Q: How does a nanobody grip a site where greasy helix side chains lie among charged groups and an open stretch of backbone? The target is a bacterial enoyl-(acyl carrier protein) reductase.

Target sequence: MTVNSVIAGPTHTGGVEDFVHELVDKELPWDEAQREFMRLHRPQSLLQRLIEPEEIANLVVYLSSAQASATTGAAVRVDGGYVDSILP

Starting nanobody: EVQLVESGGGLVQPGGSLRLSCTTSTSISNLDAVGWYRQAPGKQRELVASIVLQIILVYADSMKGRFTISRDNARNTVFLEMNNLTTEDTAVYYCNAKRFDSSGYLQAYWGQGTQVTVSS

Computed backbone of the complex, before any changes:
Amino acid sequence: MTVNSVIAGPTHTGGVEDFVHELVDKELPWDEAQREFMRLHRPQSLLQRLIEPEEIANLVVYLSSAQASATTGAAVRVDGGYVDSILP
Amino acid sequence: EVQLVESGGGLVQPGGSLRLSCTTSTSISNLDAVGWYRQAPGKQRELVASIVLQIILVYADSMKGRFTISRDNARNTVFLEMNNLTTEDTAVYYCNAKRFDSSGYLQAYWGQGTQVTVSS
């Protein structure tokens, strides 16, 4: 049995669209709105959009699988490259 | 989690001014947004003003020039100075804070609200 943590960056969940549009122009299309939001929120992030929940789920499924049997005690980032360190 | 305590509401005449305060249980630097919303009877809750990402001030269009948001980081306090009030500003004013948690979810925290009444 393996035990790991997943650390996620800002994710496109319910209520987030309202938050983003409070900060940026309410009439911007979502693609532009989230780019503008990320430019203000995390300009250093390599991914300049919100993460989709399925992108996080893909890692969680992998870490829970037999294929991840040598990975345990890890804190694995899915943050779009916000943290710019390659190693802990 | 994050606790928010408002003060400063009350009754004021049209043209008058009020200053609202909100004390947070955590450092303002730990919050992705902190600010003020209001809800008039029968209306949806609406943004008034917010400090986003520590430095960006956001105001609803109808409040421009009349309302000022500010903060005192040493006291974990956010202020809303409201000037030139009209009866349309009558509402319950709520302090709100937002923070993305380590799971990527946007968490929102609300105070209990403070009543502002603008009446002759």
């Amino acid at each position: 049995m393996t035990v790991n943590s997943v650390i996620a960056g800002p994710t496109h969940t319910g209520g987030v669209e309202d938050f983003v549009h409070e900060l940026v122009d309410k009439e911007l299309p979502w693609d532009e709105a989230q780019r503008e939001f990320m430019r203000l929120h995390r300009p250093q992030s390599l991914l300049q959009r919100l993460i989709e929940p399925e992108e996080i789920a893909n890692l969680v499924v992998y870490l829970s699988s037999a294929q991840a049997s040598a990975t345990t005690g890890a804190a694995v980032r899915v943050d779009g490259g916000y943290v710019d360190s390659i190693l802990p | 989690e994050v606790q928010l305590v408002e003060s400063g509401g009350g009754l004021v005449q049209p043209g008058g001014s009020l200053r609202l305060s909100c004390t947070t249980s955590t450092s303002i630097s730990n919050l992705d947004a902190v600010g003020w919303y209001r809800q008039a009877p029968g209306k949806q809750r609406e943004l008034v003003a917010s400090i986003v990402l520590q430095i960006i001030l956001v105001y609803a269009d109808s409040m421009k020039g009349r309302f000022t948001i500010s903060r005192d980081n040493a006291r974990n306090t956010v202020f809303l100075e409201m000037n030139n009030l009209t009866t349309e500003d009558t509402a319950v004013y709520y302090c709100n804070a937002k923070r993305f948690d380590s799971s990527g979810y946007l968490q929102a925290y609300w105070g209990q609200g403070t009543q502002v009444t603008v009446s002759s």

A: It has to cover the nonpolar surface while finding partners for the polar groups it buries. All structures and binding effects here are computed predictions, not experimental findings. Numbering runs sequentially along each chain, without an antibody scheme. Each step makes a replacement in the binder and is compared with the incumbent, the best design so far.

Q: In CDR1, Ala33 rests against target Phe19. Is A33D predicted to compromise recognition?

A: Yes, recognition is compromised, and the variant has no reliable placement. A carboxylate probably pays to shed water beside a ring that offers little in return.

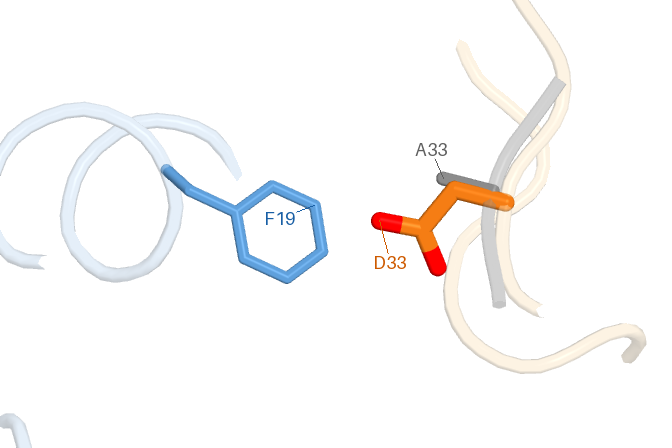
A33D laid onto the earlier pose beside target Phe19, with the old side chain gray, the new one orange and target residues blue. Here and below, any dashes link polar atoms that lie close in one sampled model; only those that persist from model to model count as bonds in the text.

Q: Ser103 in CDR3 only grazes target Ala8 and Thr11. Does S103G render the modelled binder less effective?

A: Yes, less effective, with no dependable pose. Such faint contacts don't explain the loss, though glycine may loosen the loop.

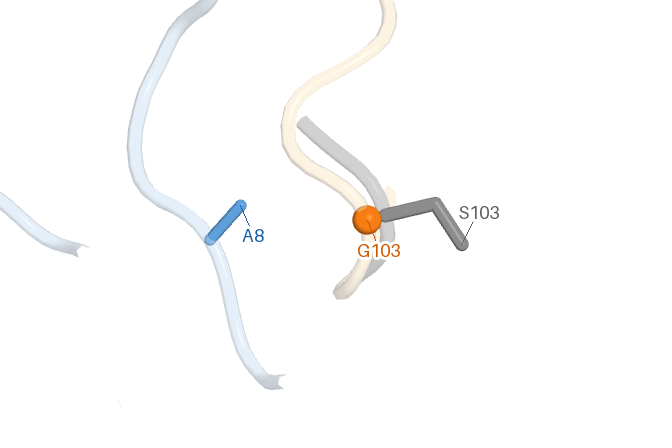
S103G near target Ala8.

Q: Val58 in CDR2 leans on target Glu22. Is the binder expected to bind better with V58M?

A: No, worse, and its position becomes uncertain. A long, flexible methionine may fit this helix surface less well than compact valine.

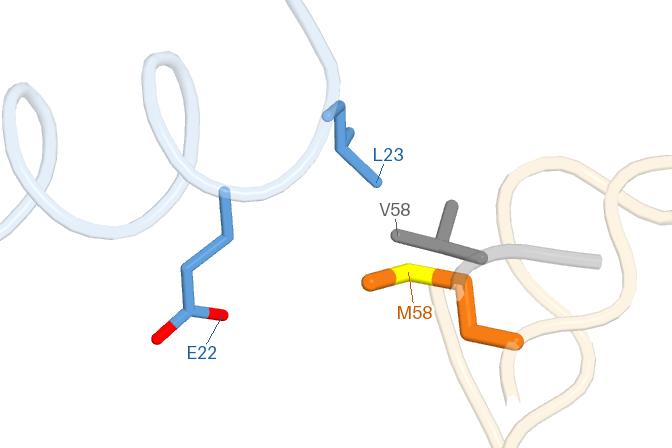
V58M with target Glu22 and Leu23.

Q: Phe100 in CDR3 nestles against target Pro10, Phe19 and Phe37. Which way does predicted binding move with F100T?

A: Downward, and no convincing complex emerges. Threonine is presumably too small and polar to replace a ring that spans the target's loop and helices.

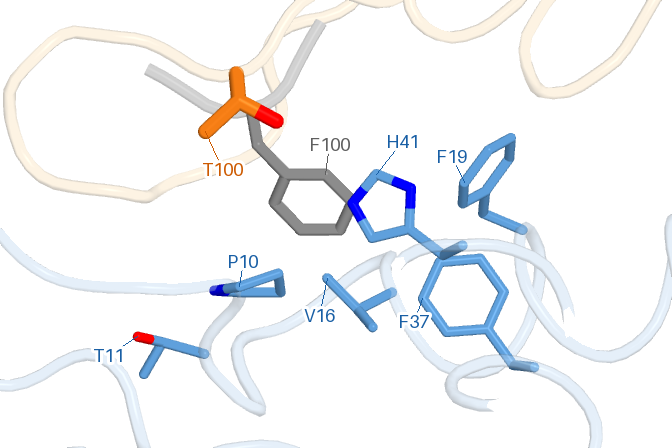
F100T laid onto the earlier pose among target Pro10, Val16, Phe19 and Phe37.

Q: Back at Ser103, with its light touch on target Ala8 and Thr11, what is the net computed effect of S103L?

A: A net loss, with no trustworthy pose. Since both removing and enlarging the side chain hurt, a small polar residue may best support this turn.

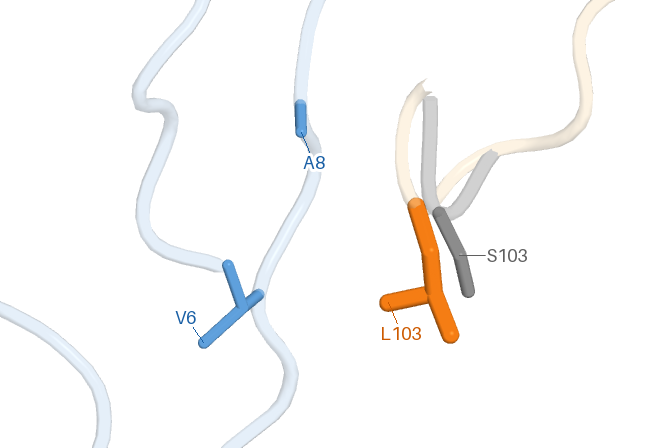
S103L near target Val6 and Ala8.

Q: Gly104 in CDR3 hydrogen-bonds to target Thr11, backbone to backbone. Is G104Y expected to compromise recognition?

A: Yes, and the prediction cannot place the binder with confidence. Glycine probably permits a close approach or backbone shape that tyrosine disrupts.

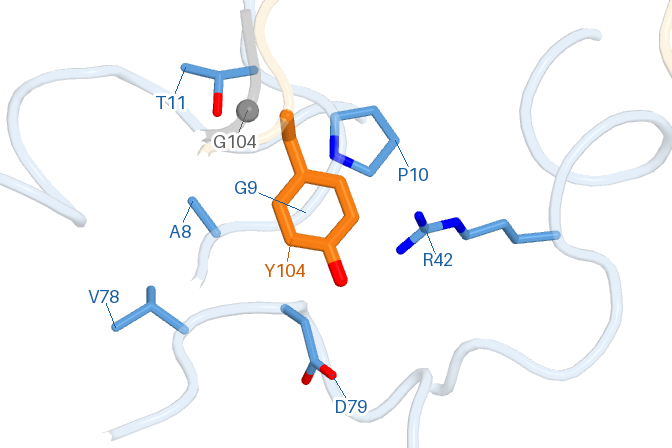
G104Y laid onto the earlier pose by target Ala8, Gly9, Pro10 and Thr11.

Q: Leu53 in CDR2 lies against target Leu40 and His41. Does L53I make the binder less effective in the prediction?

A: No, more effective, and it becomes the incumbent. Ile53 keeps only the His41 contact, but binder Asp32 gains a hydrogen bond to target His41 and a salt bridge with target Arg42. Moving the side chain's branch may let CDR1 settle closer, so the benefit looks indirect.

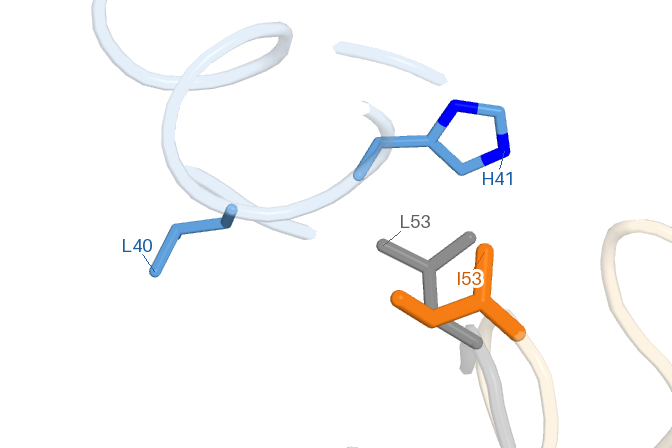
L53I beside target Leu40 and His41.

Q: Asp32 in CDR1 now meets target His41 and Arg42. Is predicted binding better with D32E?

A: No, far worse, with no settled pose. The charge is unchanged, so the extra methylene likely puts the carboxylate out of register with its partners.

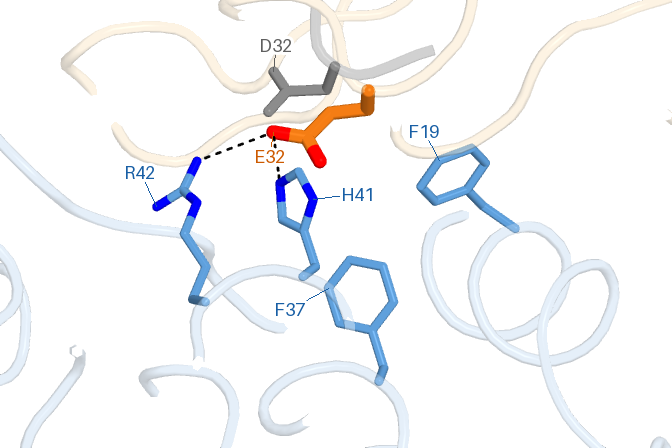
D32E with target Phe19, Phe37, His41 and Arg42.

Q: Leu106 in CDR3 covers target Val16 and Phe19. In which direction does L106G shift modelled binding?

A: Sharply downward, and the docking becomes unreliable. Losing the side chain probably uncovers the hydrophobic patch and slackens the loop too.

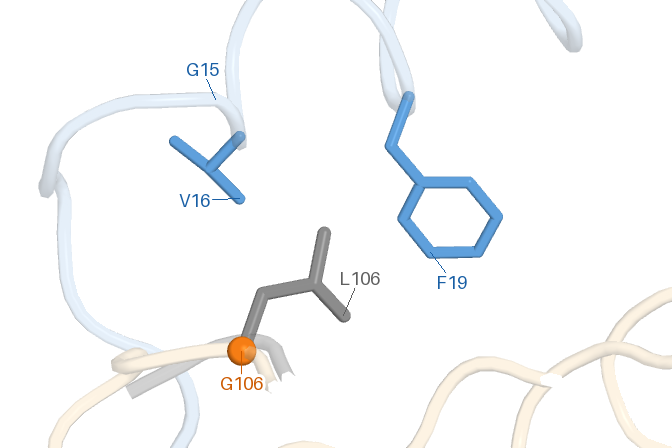
L106G laid onto the earlier pose near target Gly15, Val16 and Phe19.

Q: What is the net predicted effect of D32N, at the aspartate paired with target His41 and Arg42?

A: A large net loss, without a credible pose. Asparagine keeps the size and can hydrogen-bond but cannot form the salt bridge, which suggests that charge matters as well as length.

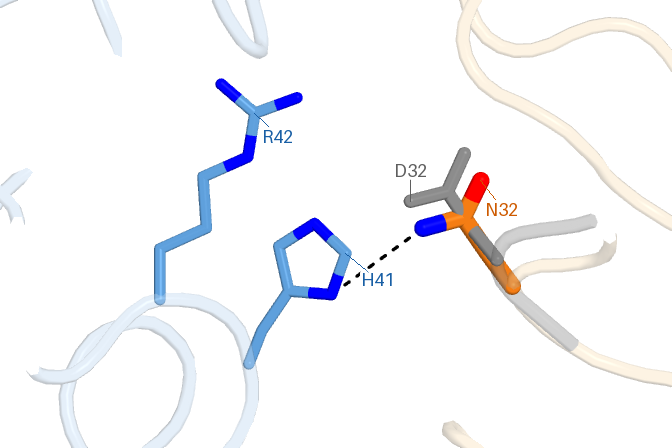
D32N beside target His41 and Arg42.

Q: Ile53 sits against target His41. Does I53Y compromise recognition in the model?

A: Yes, recognition suffers and the binding mode is unclear. Leucine and tyrosine both trail isoleucine, so this spot may favor a compact shape branched close to the backbone.

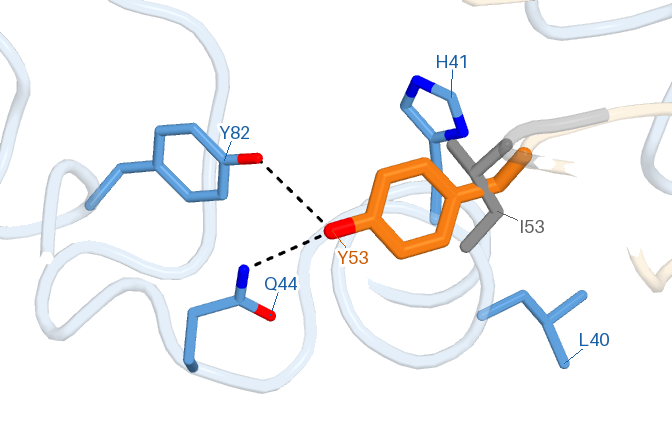
I53Y with target Leu40, His41, Gln44 and Tyr82.

Q: Is the binder predicted to be less effective with D32L, which replaces the aspartate bonded to target His41 and Arg42?

A: Yes, far less effective, and no firm pose is found. Leucine offers neither charge nor side-chain hydrogen bonds. Together, the replacements here point to a need for a short acid.

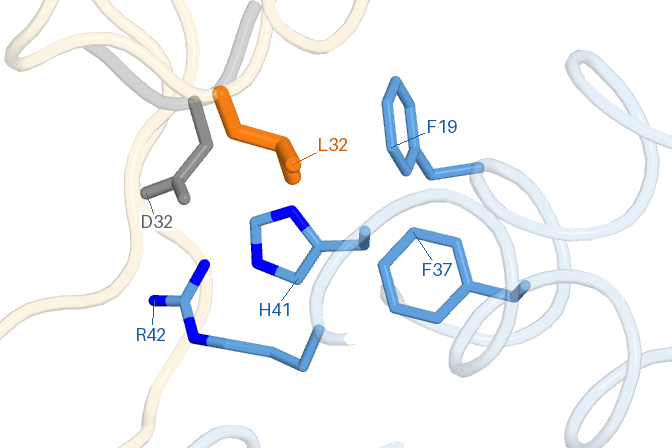
D32L among target Phe19, Phe37, His41 and Arg42.

Q: Asn30 in CDR1 makes no lasting contact with the target. Is binding expected to be better with N30D?

A: No, about the same, so the incumbent stands. Asp30 also stays clear of the target, and its charge presumably just faces water.

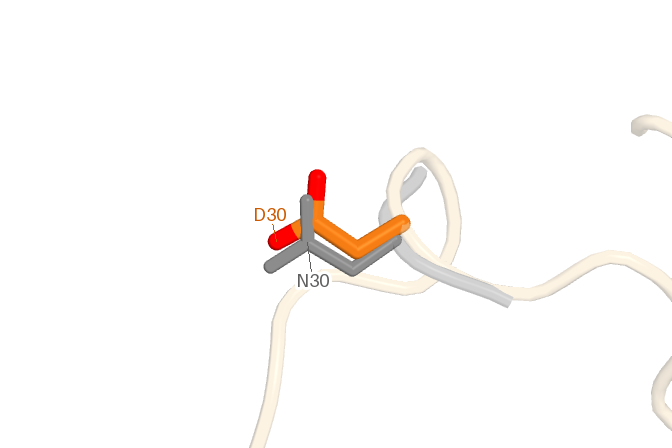
N30D, with no target residue close enough to draw.

Q: Lys98 in CDR3 lies along target Phe19 and, in the incumbent, forms a salt bridge with target Glu22. Where does K98T take computed binding?

A: Steeply downward, leaving the pose in doubt. Lysine supplies both a nonpolar stem and a charged tip, and short, neutral threonine probably replaces neither. This step cannot separate those roles.

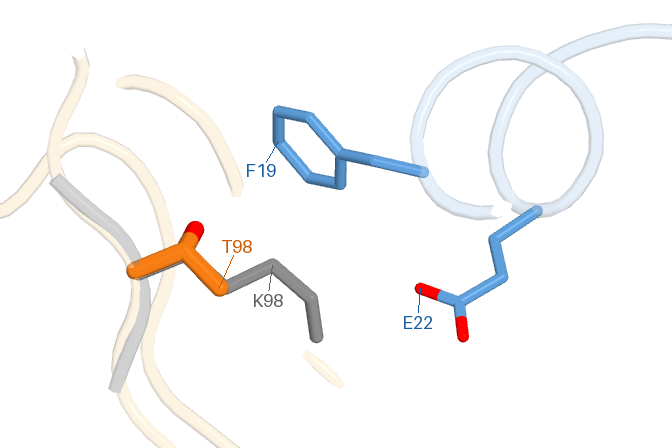
K98T laid onto the earlier pose near target Phe19 and Glu22.

Q: Tyr105 in CDR3 rests on target Thr13. What net effect is predicted for Y105S?

A: A net gain, and Y105S joins L53I in the incumbent. Ser105 merely brushes Thr13, so the contacts don't explain the improvement. Perhaps the loop sits more comfortably without the ring.

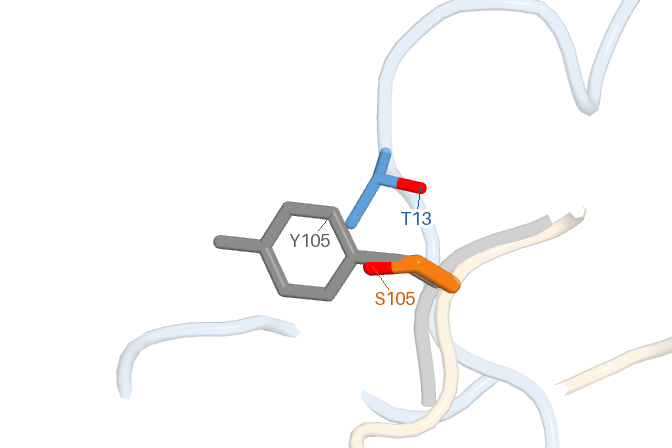
Y105S next to target Thr13.

Q: Val52 in CDR2 touches target Leu23. Is V52T predicted to compromise recognition?

A: No, recognition improves, and the replacement is carried forward. Thr52 keeps the Leu23 contact and now touches and hydrogen-bonds to target His41. Binder Gln54 gains contact with target His41 and Pro43, and binder Ile56 with His41, while binder Asp32 and Ile53 let go of that histidine. Threonine likely works by keeping valine's shape while adding a hydroxyl where the nonpolar surface meets a polar ring.

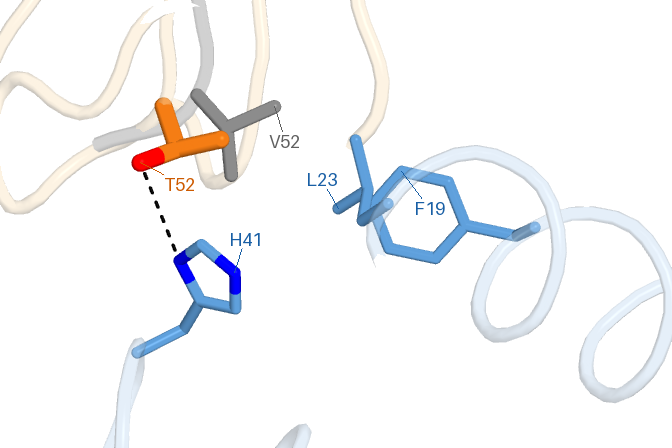
V52T with target Phe19, Leu23 and His41.

Q: Ser102 in CDR3 shares a backbone hydrogen bond with target Ala8. Does S102T render the modelled binder less effective?

A: No, about equally effective, and the incumbent stays. The bond survives and Thr102 reaches target Ile7, while binder Leu47 loses touch with target Glu22. The backbone probably does the main work here.

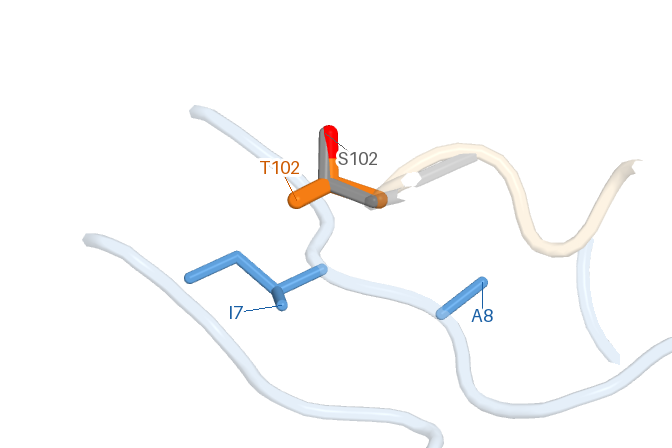
S102T beside target Ile7 and Ala8.

Q: Does the binder bind better in the prediction with G104W, at the glycine whose backbone pairs with target Thr11?

A: No, far worse, although the model shows new contacts. Trp104 lies against target Ala8, Gly9, Pro10 and Tyr82 and hydrogen-bonds to the backbone of Ala8 and Gly9, while its own backbone bonds to target Thr13. Binder Lys98 also regains its salt bridge with target Glu22. But the Thr11 bond goes, binder Ser102 loses its bond to Ala8, and binder Phe100 leaves target Pro10 and Phe37. As with tyrosine, a bulky ring appears to dislodge CDR3, and new contacts do not repay that.

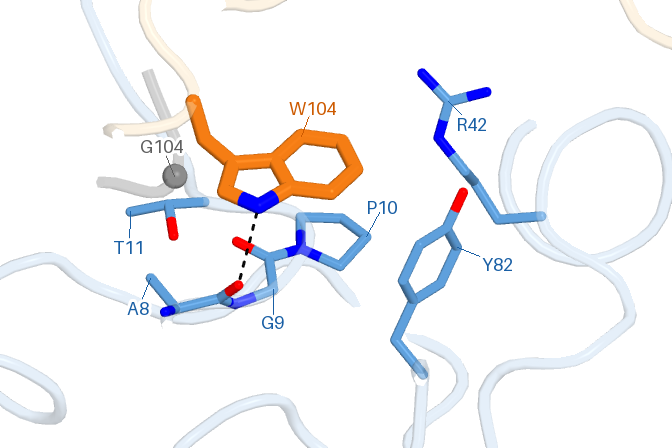
G104W with target Ala8, Gly9, Pro10, Thr11 and Tyr82.

Q: Ser105 just skims target Thr13. In which direction does predicted binding change with S105N?

A: In neither, so serine stays. Asn105 touches Thr13 just as lightly, and binder Leu47 slips from target Glu22 without evident cost. Either small polar residue seems to serve.

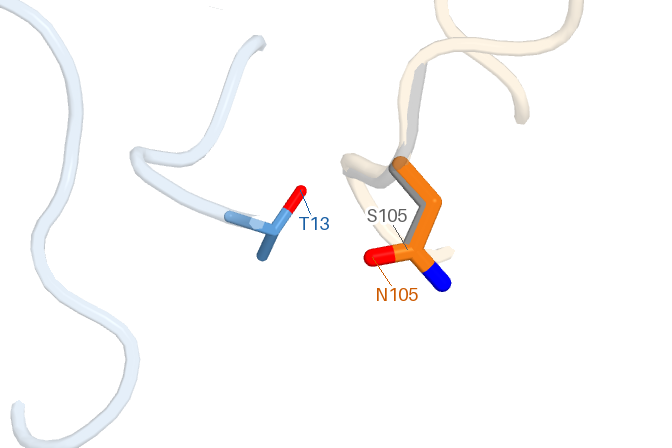
S105N near target Thr13.

Q: Which design comes out best overall?

A: The one carrying V52T+L53I+Y105S. It is predicted to bind far better than the starting nanobody, though confidence in its modelled interface is only moderate.

Final nanobody: EVQLVESGGGLVQPGGSLRLSCTTSTSISNLDAVGWYRQAPGKQRELVASITIQIILVYADSMKGRFTISRDNARNTVFLEMNNLTTEDTAVYYCNAKRFDSSGSLQAYWGQGTQVTVSS

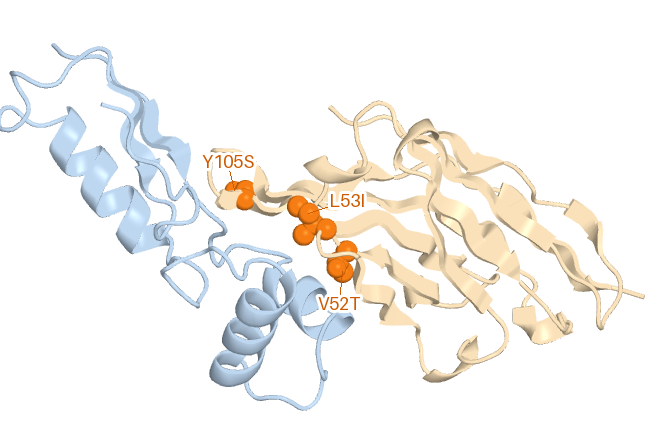
The final complex, with the target pale blue, the binder pale orange and the side chains changed by V52T+L53I+Y105S as orange spheres.

Q: What does this target want from a binder?

A: The predictions favor nonpolar cover for the patch around target Phe19. The binder supplies it with a small alanine at 33, an aromatic ring at 100 that also reaches target Pro10, Val16 and Phe37, a leucine at 106 and the long stem of Lys98. Beside that patch, binder Tyr37 hydrogen-bonds to target Glu22 and compact Val58 meets target Leu23, though framework Tyr37 goes untested.

Around target His41 and Arg42, they favor exact shape and polarity in the binder: aspartate at 32 for the salt bridge, threonine at 52 for the histidine, and isoleucine at 53. Along target Ala8 to Thr11, they favor backbone pairing through binder positions 102 and 104, with serine or threonine at 102, serine at 103, glycine at 104 and a small polar residue at 105.

They disfavor an acid at binder position 33, shrinking 98, 100 or 106, lengthening or neutralizing Asp32, methionine at 58, and bulky rings at 53 or 104. Extra contacts are not expected to help if they displace the backbone pairing and hydrophobic cover already in place.